# Antibody Fv variants against the sulfur carrier protein ThiS

Target, ThiS from Pseudomonadota: MRIQVNGRPREVTATTLQALLRELGYDDQKVGTALNQEFVRDKDRDSTPLQEGDAVEIVTPRQGG

Starting Fv, numbered sequentially along each chain: VH: QVQLVQSGAEVKKPGSSVKVSCKASGGSISEQAISWVRQAPGQGLEWMGWIFAAFDFINYAQKFQGRVIITADESSNTAYMELNSLKSEDTAVYYCAKQELYRNKGSGYILPGYFSIWGQGTMVTVSS VL: DIVLTQTPLSLPVSLGDQASISCRSSQSVLNSNGNNYVHWYLQKPGQSPKLLIYKVSNRHSGVPDRFSGSGSGTDFTLKISRVEAEDLGVYFCSQLVRHDNHTFGAGTKLELK

Predicted starting complex, target first:
Amino acid sequence: MRIQVNGRPREVTATTLQALLRELGYDDQKVGTALNQEFVRDKDRDSTPLQEGDAVEIVTPRQGG
Amino acid sequence: QVQLVQSGAEVKKPGSSVKVSCKASGGSISEQAISWVRQAPGQGLEWMGWIFAAFDFINYAQKFQGRVIITADESSNTAYMELNSLKSEDTAVYYCAKQELYRNKGSGYILPGYFSIWGQGTMVTVSS
Amino acid sequence: DIVLTQTPLSLPVSLGDQASISCRSSQSVLNSNGNNYVHWYLQKPGQSPKLLIYKVSNRHSGVPDRFSGSGSGTDFTLKISRVEAEDLGVYFCSQLVRHDNHTFGAGTKLELK
């Protein structure tokens, strides 16, 4: 499906926010997330479905990891 | 416009703990980056740590790691700072402050910014 | 890590004087994105600190244009072109290079002679 991640279009196979983080390589990093301008807590990501055209924000609090 | 109102002054004995509250109005506490900063009498400002509850971010200054616990309660719209194992050197005014954040577009990194809105301060006195 | 040294610690003035306050960092505070994250706060007696200048030279909303900030790298300056009574208090510089390394200068007390 085609979504936006941090304002850039991406083609992804993930169907949940948690799966998206794994697909993009964030599963071992502390990140913040929002879907369509609504915050999604870590505990809710696995139950948060993605839809075509969704806007996902992935936020990290430190540079260079 | 967010406002931050803190709990009242406290007098504590060495070895005890203090928990200072910071209640937000005009916005959700969990959707703000909230820092805690203290000021000993006649001294400068010292950053203690911060929380951004909506992103599940909590970090502490190294000096306070292991002694400070920062939390937020969405139902009461209140952030808390708990400082344990108090010493006389912990006598200070404790402030909560809204921390502005800078965000790198595309990468998603956030950088800490300035403290735009401050609570009124809470005097904590540690004496025997 | 980064120490901010403010000079002078006390600055006696007459109203209408020009005032200049220095903030020097022990290391460069330049971020990889090209910005210096150095900010200035004014704390009046009995009050919380209030933002005055952000990112070296940008005045916060409502701050008079008699306040100006400058500098880069390790040396930063706050200037007041004509001191007014409402400007008296303690000025703090701060730096925020990393989210876990927030430091403040010791403060400069601007007071009447």

All structures and outcomes here were computed, and none has been confirmed by experiment.

## VH Y109M and VH I110A

Together, VH Y109M and VH I110A were predicted to impair binding severely relative to the starting design, the first parent. In CDR-H3, Y109 had rested against ThiS T60, R62 and Q63, while I110 covered ThiS V59, T60 and P61 and formed a backbone hydrogen bond with T60. The variant could not be placed reliably, but removing the ring and shortening its neighbor probably cost nonpolar contact.

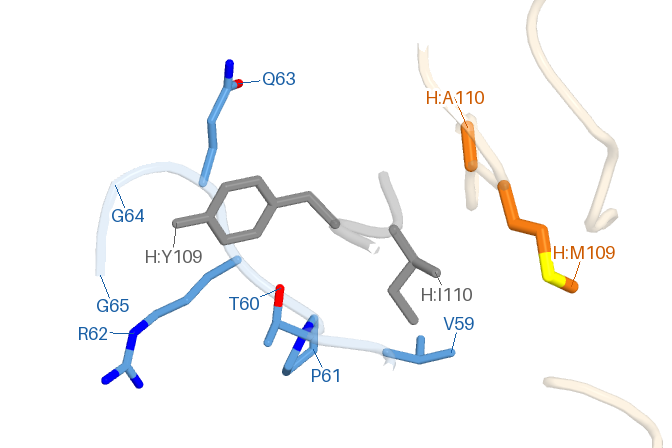
VH Y109M and I110A overlaid on the parent's pose near ThiS V59 to G65, with old side chains gray, new ones orange and target residues blue. Dashes in these pictures mark polar contacts in a single prediction; only those that persist from model to model count as bonds in the text.

## VH A54P and VH Y109F

Predicted affinity fell sharply with VH A54P and VH Y109F. VH A54, in CDR-H2, had touched the ring of ThiS F39. Proline may have distorted that loop, whereas phenylalanine removed only the hydroxyl of VH Y109. Without a dependable model of the complex, neither swap could be singled out.

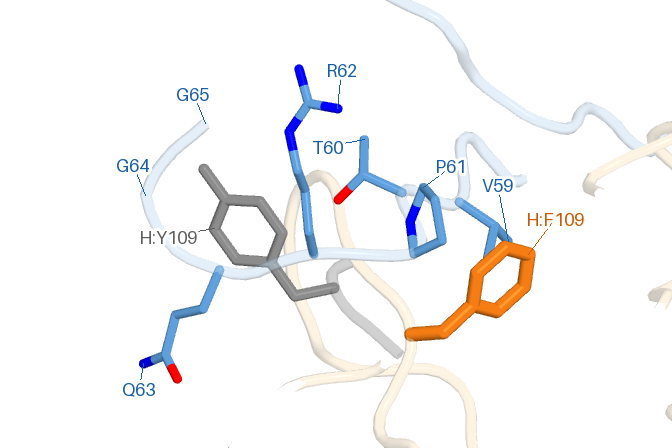
VH Y109F overlaid on the parent's pose beside ThiS T60, R62 and Q63.

## VH F57L and VH G108Y

The variant carrying VH F57L and VH G108Y showed a large decrease in predicted affinity. The ring of VH F57 had bridged two stretches of ThiS, K30 to G32 and V59 to P61, and VH G108 had hydrogen-bonded to ThiS T60, backbone to backbone. The new arrangement was uncertain. Leucine may have covered too little surface, or tyrosine may have crowded the backbone pairing.

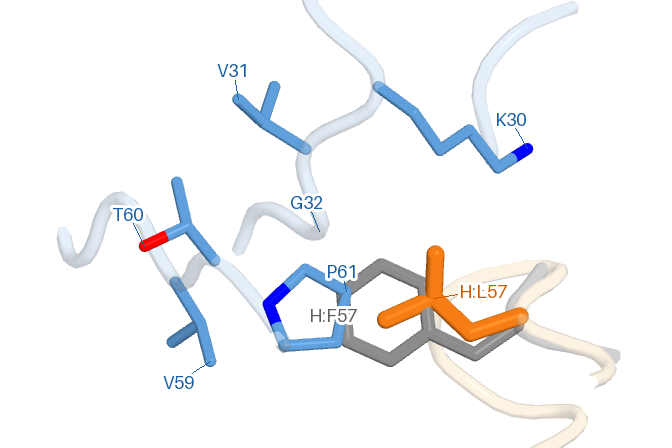
VH F57L overlaid on the parent's pose among ThiS K30 to G32 and V59 to P61.

## VH G108F and VH I110N

Combining VH G108F with VH I110N was predicted to impair binding. Both original residues had paired with the backbone of ThiS T60, and no trustworthy binding geometry emerged for their replacements. Phenylalanine lacks glycine's flexibility, and asparagine is a poor match for the nonpolar ThiS V59 and P61, so either could have contributed.

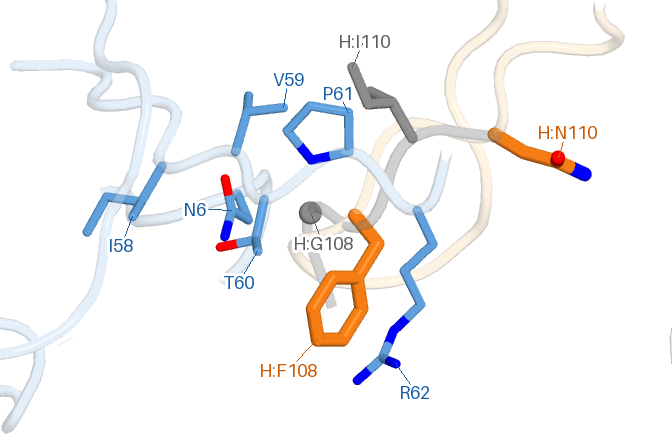
VH G108F and I110N near ThiS N6 and I58 to R62.

## VH F52S and VH F57W

A steep drop in predicted affinity followed VH F52S and VH F57W. Serine removed a ring that had met ThiS F39, while tryptophan enlarged the one lying over ThiS G32 and V59. Lost aromatic contact and crowding were both plausible, although the model was too uncertain to distinguish them.

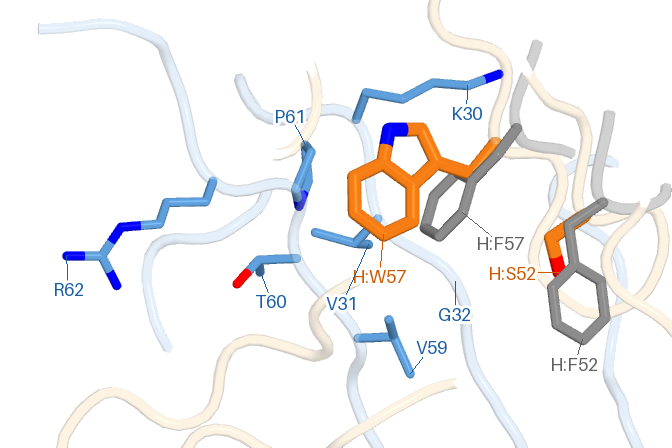
VH F52S and F57W, shown with ThiS K30 to G32 and V59 to R62.

## VH S30R and VH F55L

VH S30R with VH F55L was predicted to impair binding greatly. VH S30, in CDR-H1, had only grazed ThiS R41, and VH F55 had nestled against ThiS G32, F39 and V59. The variant's position was unresolved. Arginine might have repelled ThiS R41, and leucine might have filled the ring's site poorly.

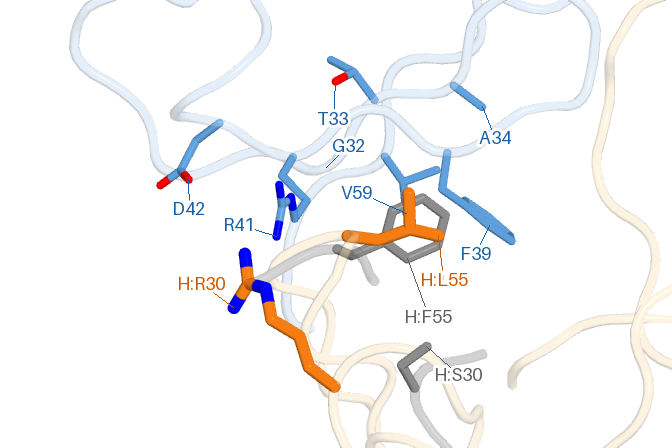
VH S30R and F55L near ThiS G32, F39, R41 and V59.

## VH A54D and VH Y109M

Pairing VH A54D with VH Y109M lowered predicted affinity substantially. Aspartate put a charge where a methyl group had met ThiS F39, potentially at a cost in desolvation. Methionine again replaced the ring beside ThiS R62, and again the complex could not be modelled with confidence.

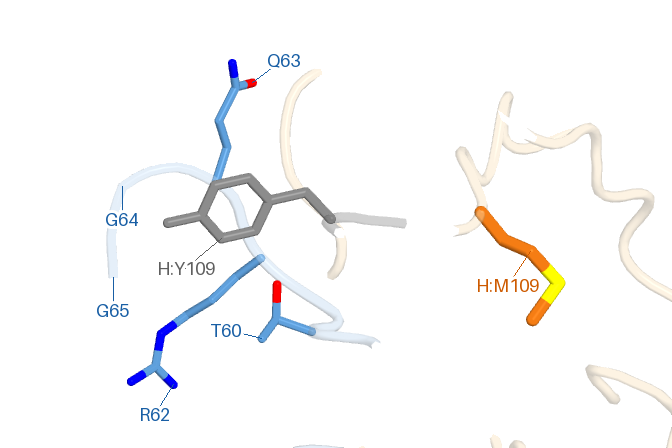
VH Y109M overlaid on the parent's pose beside ThiS T60 and R62 to G65.

## VH A53G and VL S32T

With VH A53G and VL S32T, predicted affinity decreased markedly. VH A53 had hydrogen-bonded through its backbone to ThiS R41, and VL S32, in CDR-L1, had merely brushed ThiS Q63. Glycine could have loosened CDR-H2, but these contacts did not explain so large a loss, and the variant had no reliable placement.

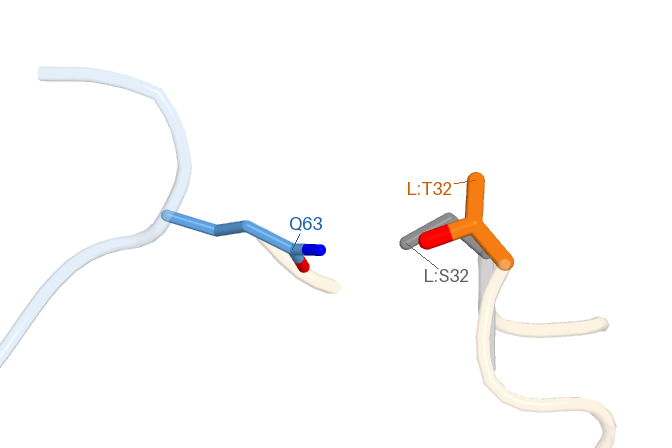
VL S32T overlaid on the parent's pose near ThiS Q63.

## VH F57Y and VH R103G

The swaps VH F57Y and VH R103G were predicted to impair binding heavily. VH R103, in CDR-H3, had formed a salt bridge with ThiS E57 and a hydrogen bond with ThiS N6, neither of which a glycine could reproduce. Tyrosine also added a hydroxyl to the closely surrounded VH F57 ring. The resulting geometry remained in doubt, and the starting design was still the parent.

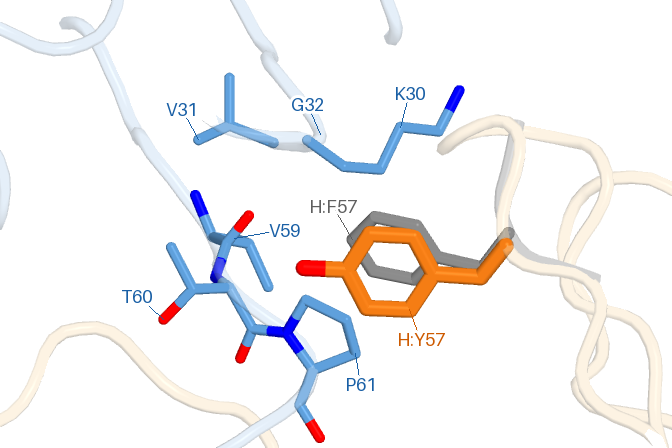
VH F57Y overlaid on the parent's pose among ThiS K30 to G32 and V59 to P61.

## VH Y109E and VL N31A

VH Y109E together with VL N31A was predicted to improve binding greatly. Glutamate gave up the tyrosine's contacts with ThiS T60 and Q63 but stayed against R62 and formed a salt bridge with it. VL A31 lost the asparagine's faint contact with ThiS Q63.

Nearby, VH I110 gained a backbone hydrogen bond with ThiS R62, and VH L111 settled against the same arginine. ThiS R41 exchanged its salt bridge to framework residue VH E74 for one to VH D56. Charge pairing, which methionine and phenylalanine could not offer at VH 109, was a likely source of the gain, though the VL swap may have shared in it. This variant became the parent.

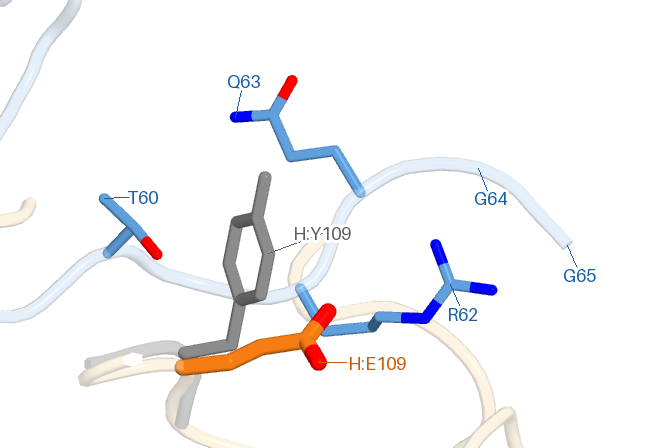
VH Y109E beside ThiS T60 and R62 to G65.

## VH K105R and VL N33D

Predicted affinity increased with VH K105R and VL N33D. Arginine, like the lysine before it, only skimmed ThiS N6, and VL 33 had no lasting target contact in either form. The new interactions arose in CDR-L3, where VL D100 met ThiS Q63 and hydrogen-bonded to the backbone of G64. Any benefit from the swaps therefore seemed indirect. Both were carried forward in the new parent.

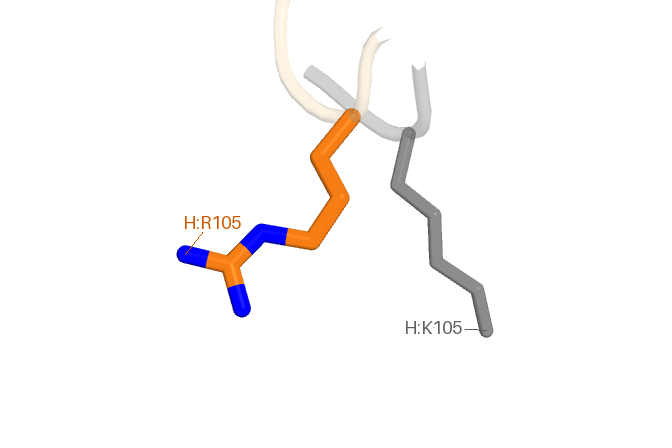
VH K105R, with no target residue close enough to be drawn.

## VH P112I and VL S32R

Against this parent, VH P112I and VL S32R decreased predicted affinity. Neither residue at VH 112 held a steady contact, but VL R32 brought a positive charge close to ThiS R62, which serine had scarcely reached. Although VH F57 gained contact with ThiS T60, VL R98 lost ThiS G64, and VL H99 lost both its contact and its backbone hydrogen bond with ThiS R62. Repulsion or a reshaped CDR-H3 may have unsettled this end of the interface.

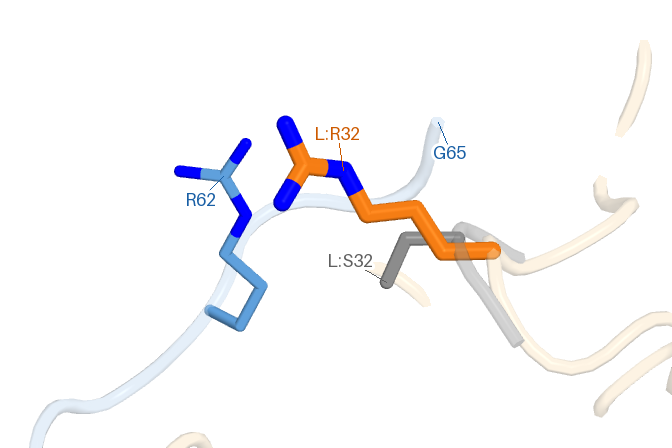
VL S32R near ThiS R62 and G65.

## VH D56G and VL H99S

Introducing VH D56G and VL H99S was predicted to impair binding severely. VH D56 had made the salt bridge to ThiS R41 and hydrogen bonds with K30 and D42. VL H99 had leaned on ThiS P61 and R62 and paired with the R62 backbone. Trimming both side chains probably weakened separate anchors, although no credible complex was available to show it.

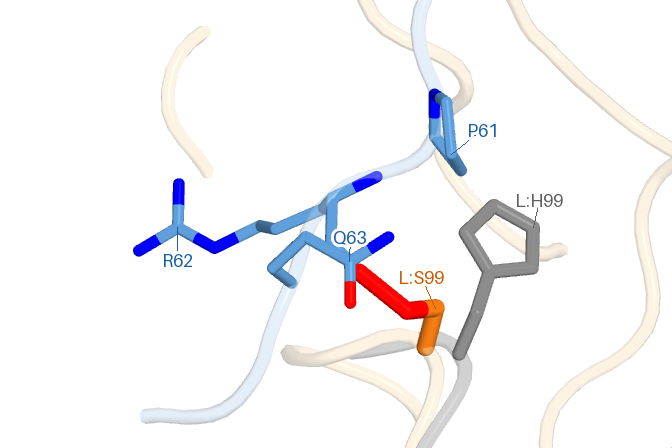
VL H99S beside ThiS P61, R62 and Q63.

## VH A54I and VH I110L

A large decrease in predicted affinity came with VH A54I and VH I110L. VH I54 reached ThiS R41 as well as F39, while R41 lost its hydrogen bond to VH A53 and its salt bridge to VH D56, suggesting that the added bulk intruded. VH L110 kept ThiS V59 and the backbone bond to T60, but lost P61 and the backbone bond to R62. Even an isomer of isoleucine seemed to fit differently.

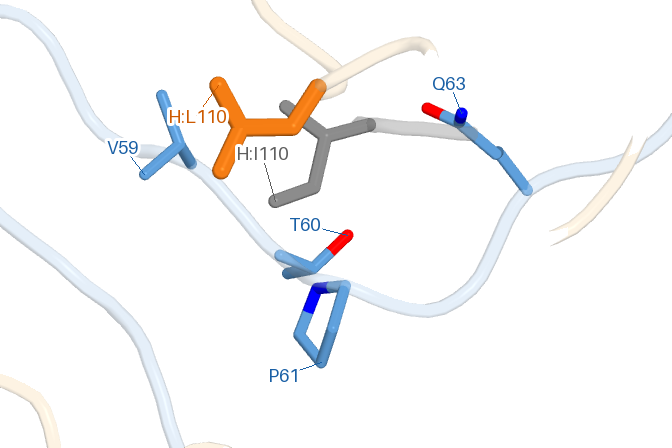
VH I110L beside ThiS V59, T60, P61 and Q63.

## VH E31K and VH P112F

For VH E31K with VH P112F, predicted affinity was far below the parent's. Lysine preserved the glutamate's contact with ThiS F39 despite reversing the charge. VH F112 newly touched ThiS R62, but VL H99 lost its hold on that residue, and VH I110 traded ThiS P61 for T60. As with VH P112I, replacing the proline may have disturbed the neighboring loops.

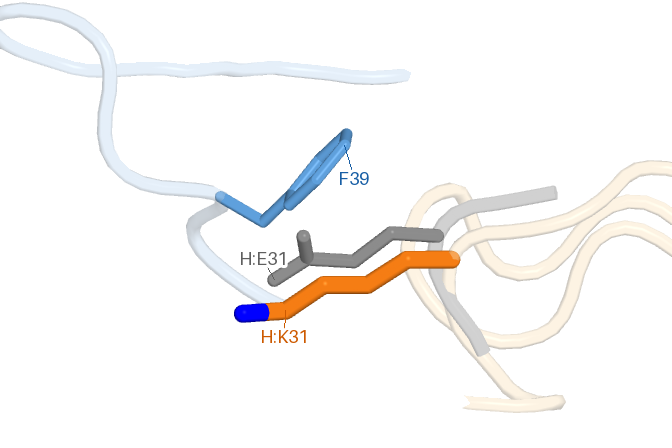
VH E31K next to ThiS F39.

## VH R103I and VL S32R

VH R103I and VL S32R were predicted to impair binding strongly. Isoleucine gave up the salt bridge to ThiS E57 and found no steady partner. VL R32 this time only brushed ThiS Q63. VH F57 and I110 gained contact with ThiS T60, but I110 lost P61, VL R98 lost ThiS Q63, and VL H99 lost its backbone bond to ThiS R62. The missing charge pair probably mattered, though it was not tested alone.

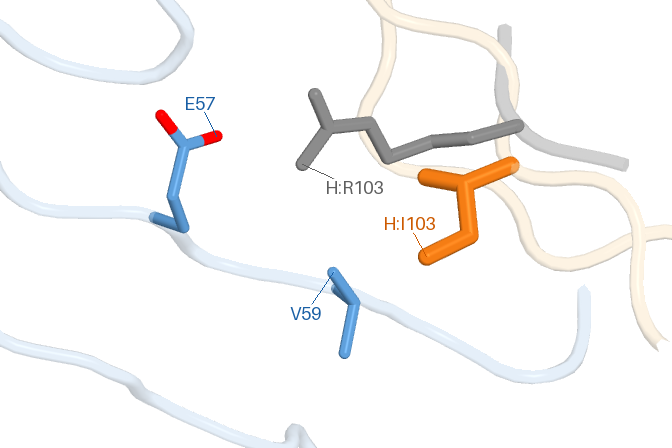
VH R103I near ThiS E57 and V59.

## VH I110M and VL H99W

Predicted affinity decreased with VH I110M and VL H99W. Methionine retained the backbone bonds to ThiS T60 and R62 and the contact with P61, but no longer touched V59. Tryptophan reproduced the histidine's interactions with ThiS P61 and R62. Poorer coverage of V59 was the visible difference, although the larger ring may also have carried a cost.

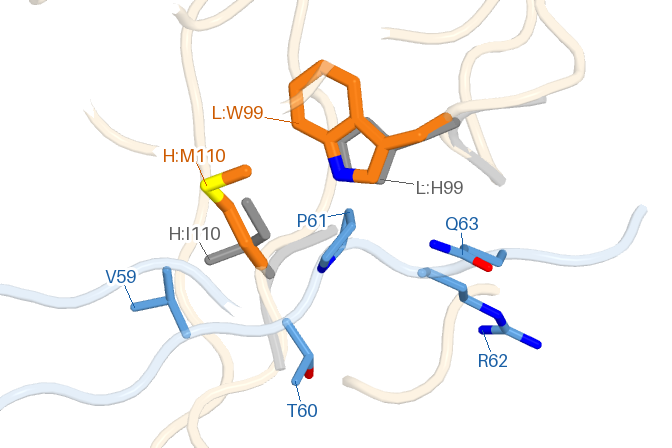
VH I110M and VL H99W along ThiS V59 to Q63.

## The final design

The best design combined VH K105R, VH Y109E, VL N31A and VL N33D. Its predicted affinity was far higher than that of the starting Fv, and its interface was modelled with moderate confidence.

Final Fv: VH: QVQLVQSGAEVKKPGSSVKVSCKASGGSISEQAISWVRQAPGQGLEWMGWIFAAFDFINYAQKFQGRVIITADESSNTAYMELNSLKSEDTAVYYCAKQELYRNRGSGEILPGYFSIWGQGTMVTVSS VL: DIVLTQTPLSLPVSLGDQASISCRSSQSVLASDGNNYVHWYLQKPGQSPKLLIYKVSNRHSGVPDRFSGSGSGTDFTLKISRVEAEDLGVYFCSQLVRHDNHTFGAGTKLELK

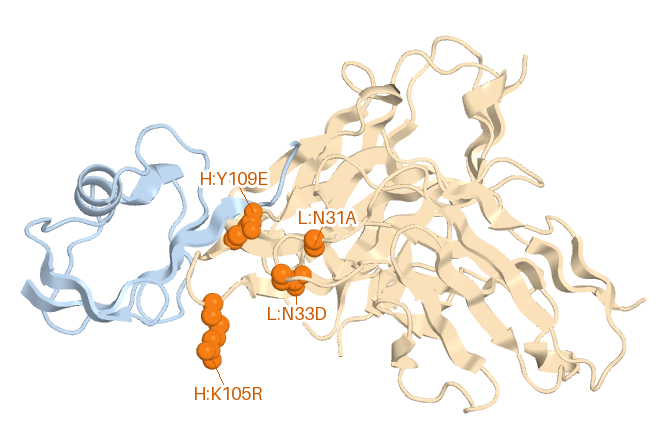
The final complex, with ThiS pale blue, the Fv pale orange and side chains that differ from the start as orange spheres.

## What the predictions favor against ThiS

Because every variant carried two swaps, preferences at single positions remain inferences. The predictions favored phenylalanines at VH 52, 55 and 57 over the surface around ThiS G32, F39 and V59, with a small alanine at VH 54. They also favored complementary charges: VH D56 for ThiS R41, VH R103 for ThiS E57, and VH E109 for ThiS R62.

The target's C-terminal stretch was held largely through its backbone. Glycine at VH 108 paired with ThiS T60, and isoleucine at VH 110 paired with T60 and R62 while covering V59 and P61. VL R98, H99 and D100 continued the contact as far as ThiS G64.

The predictions argued against resizing the CDR-H2 rings, adding bulk at VH 54 or 108, replacing VH I110 or P112, removing the salt-bridging side chains, and placing another positive charge near ThiS R62.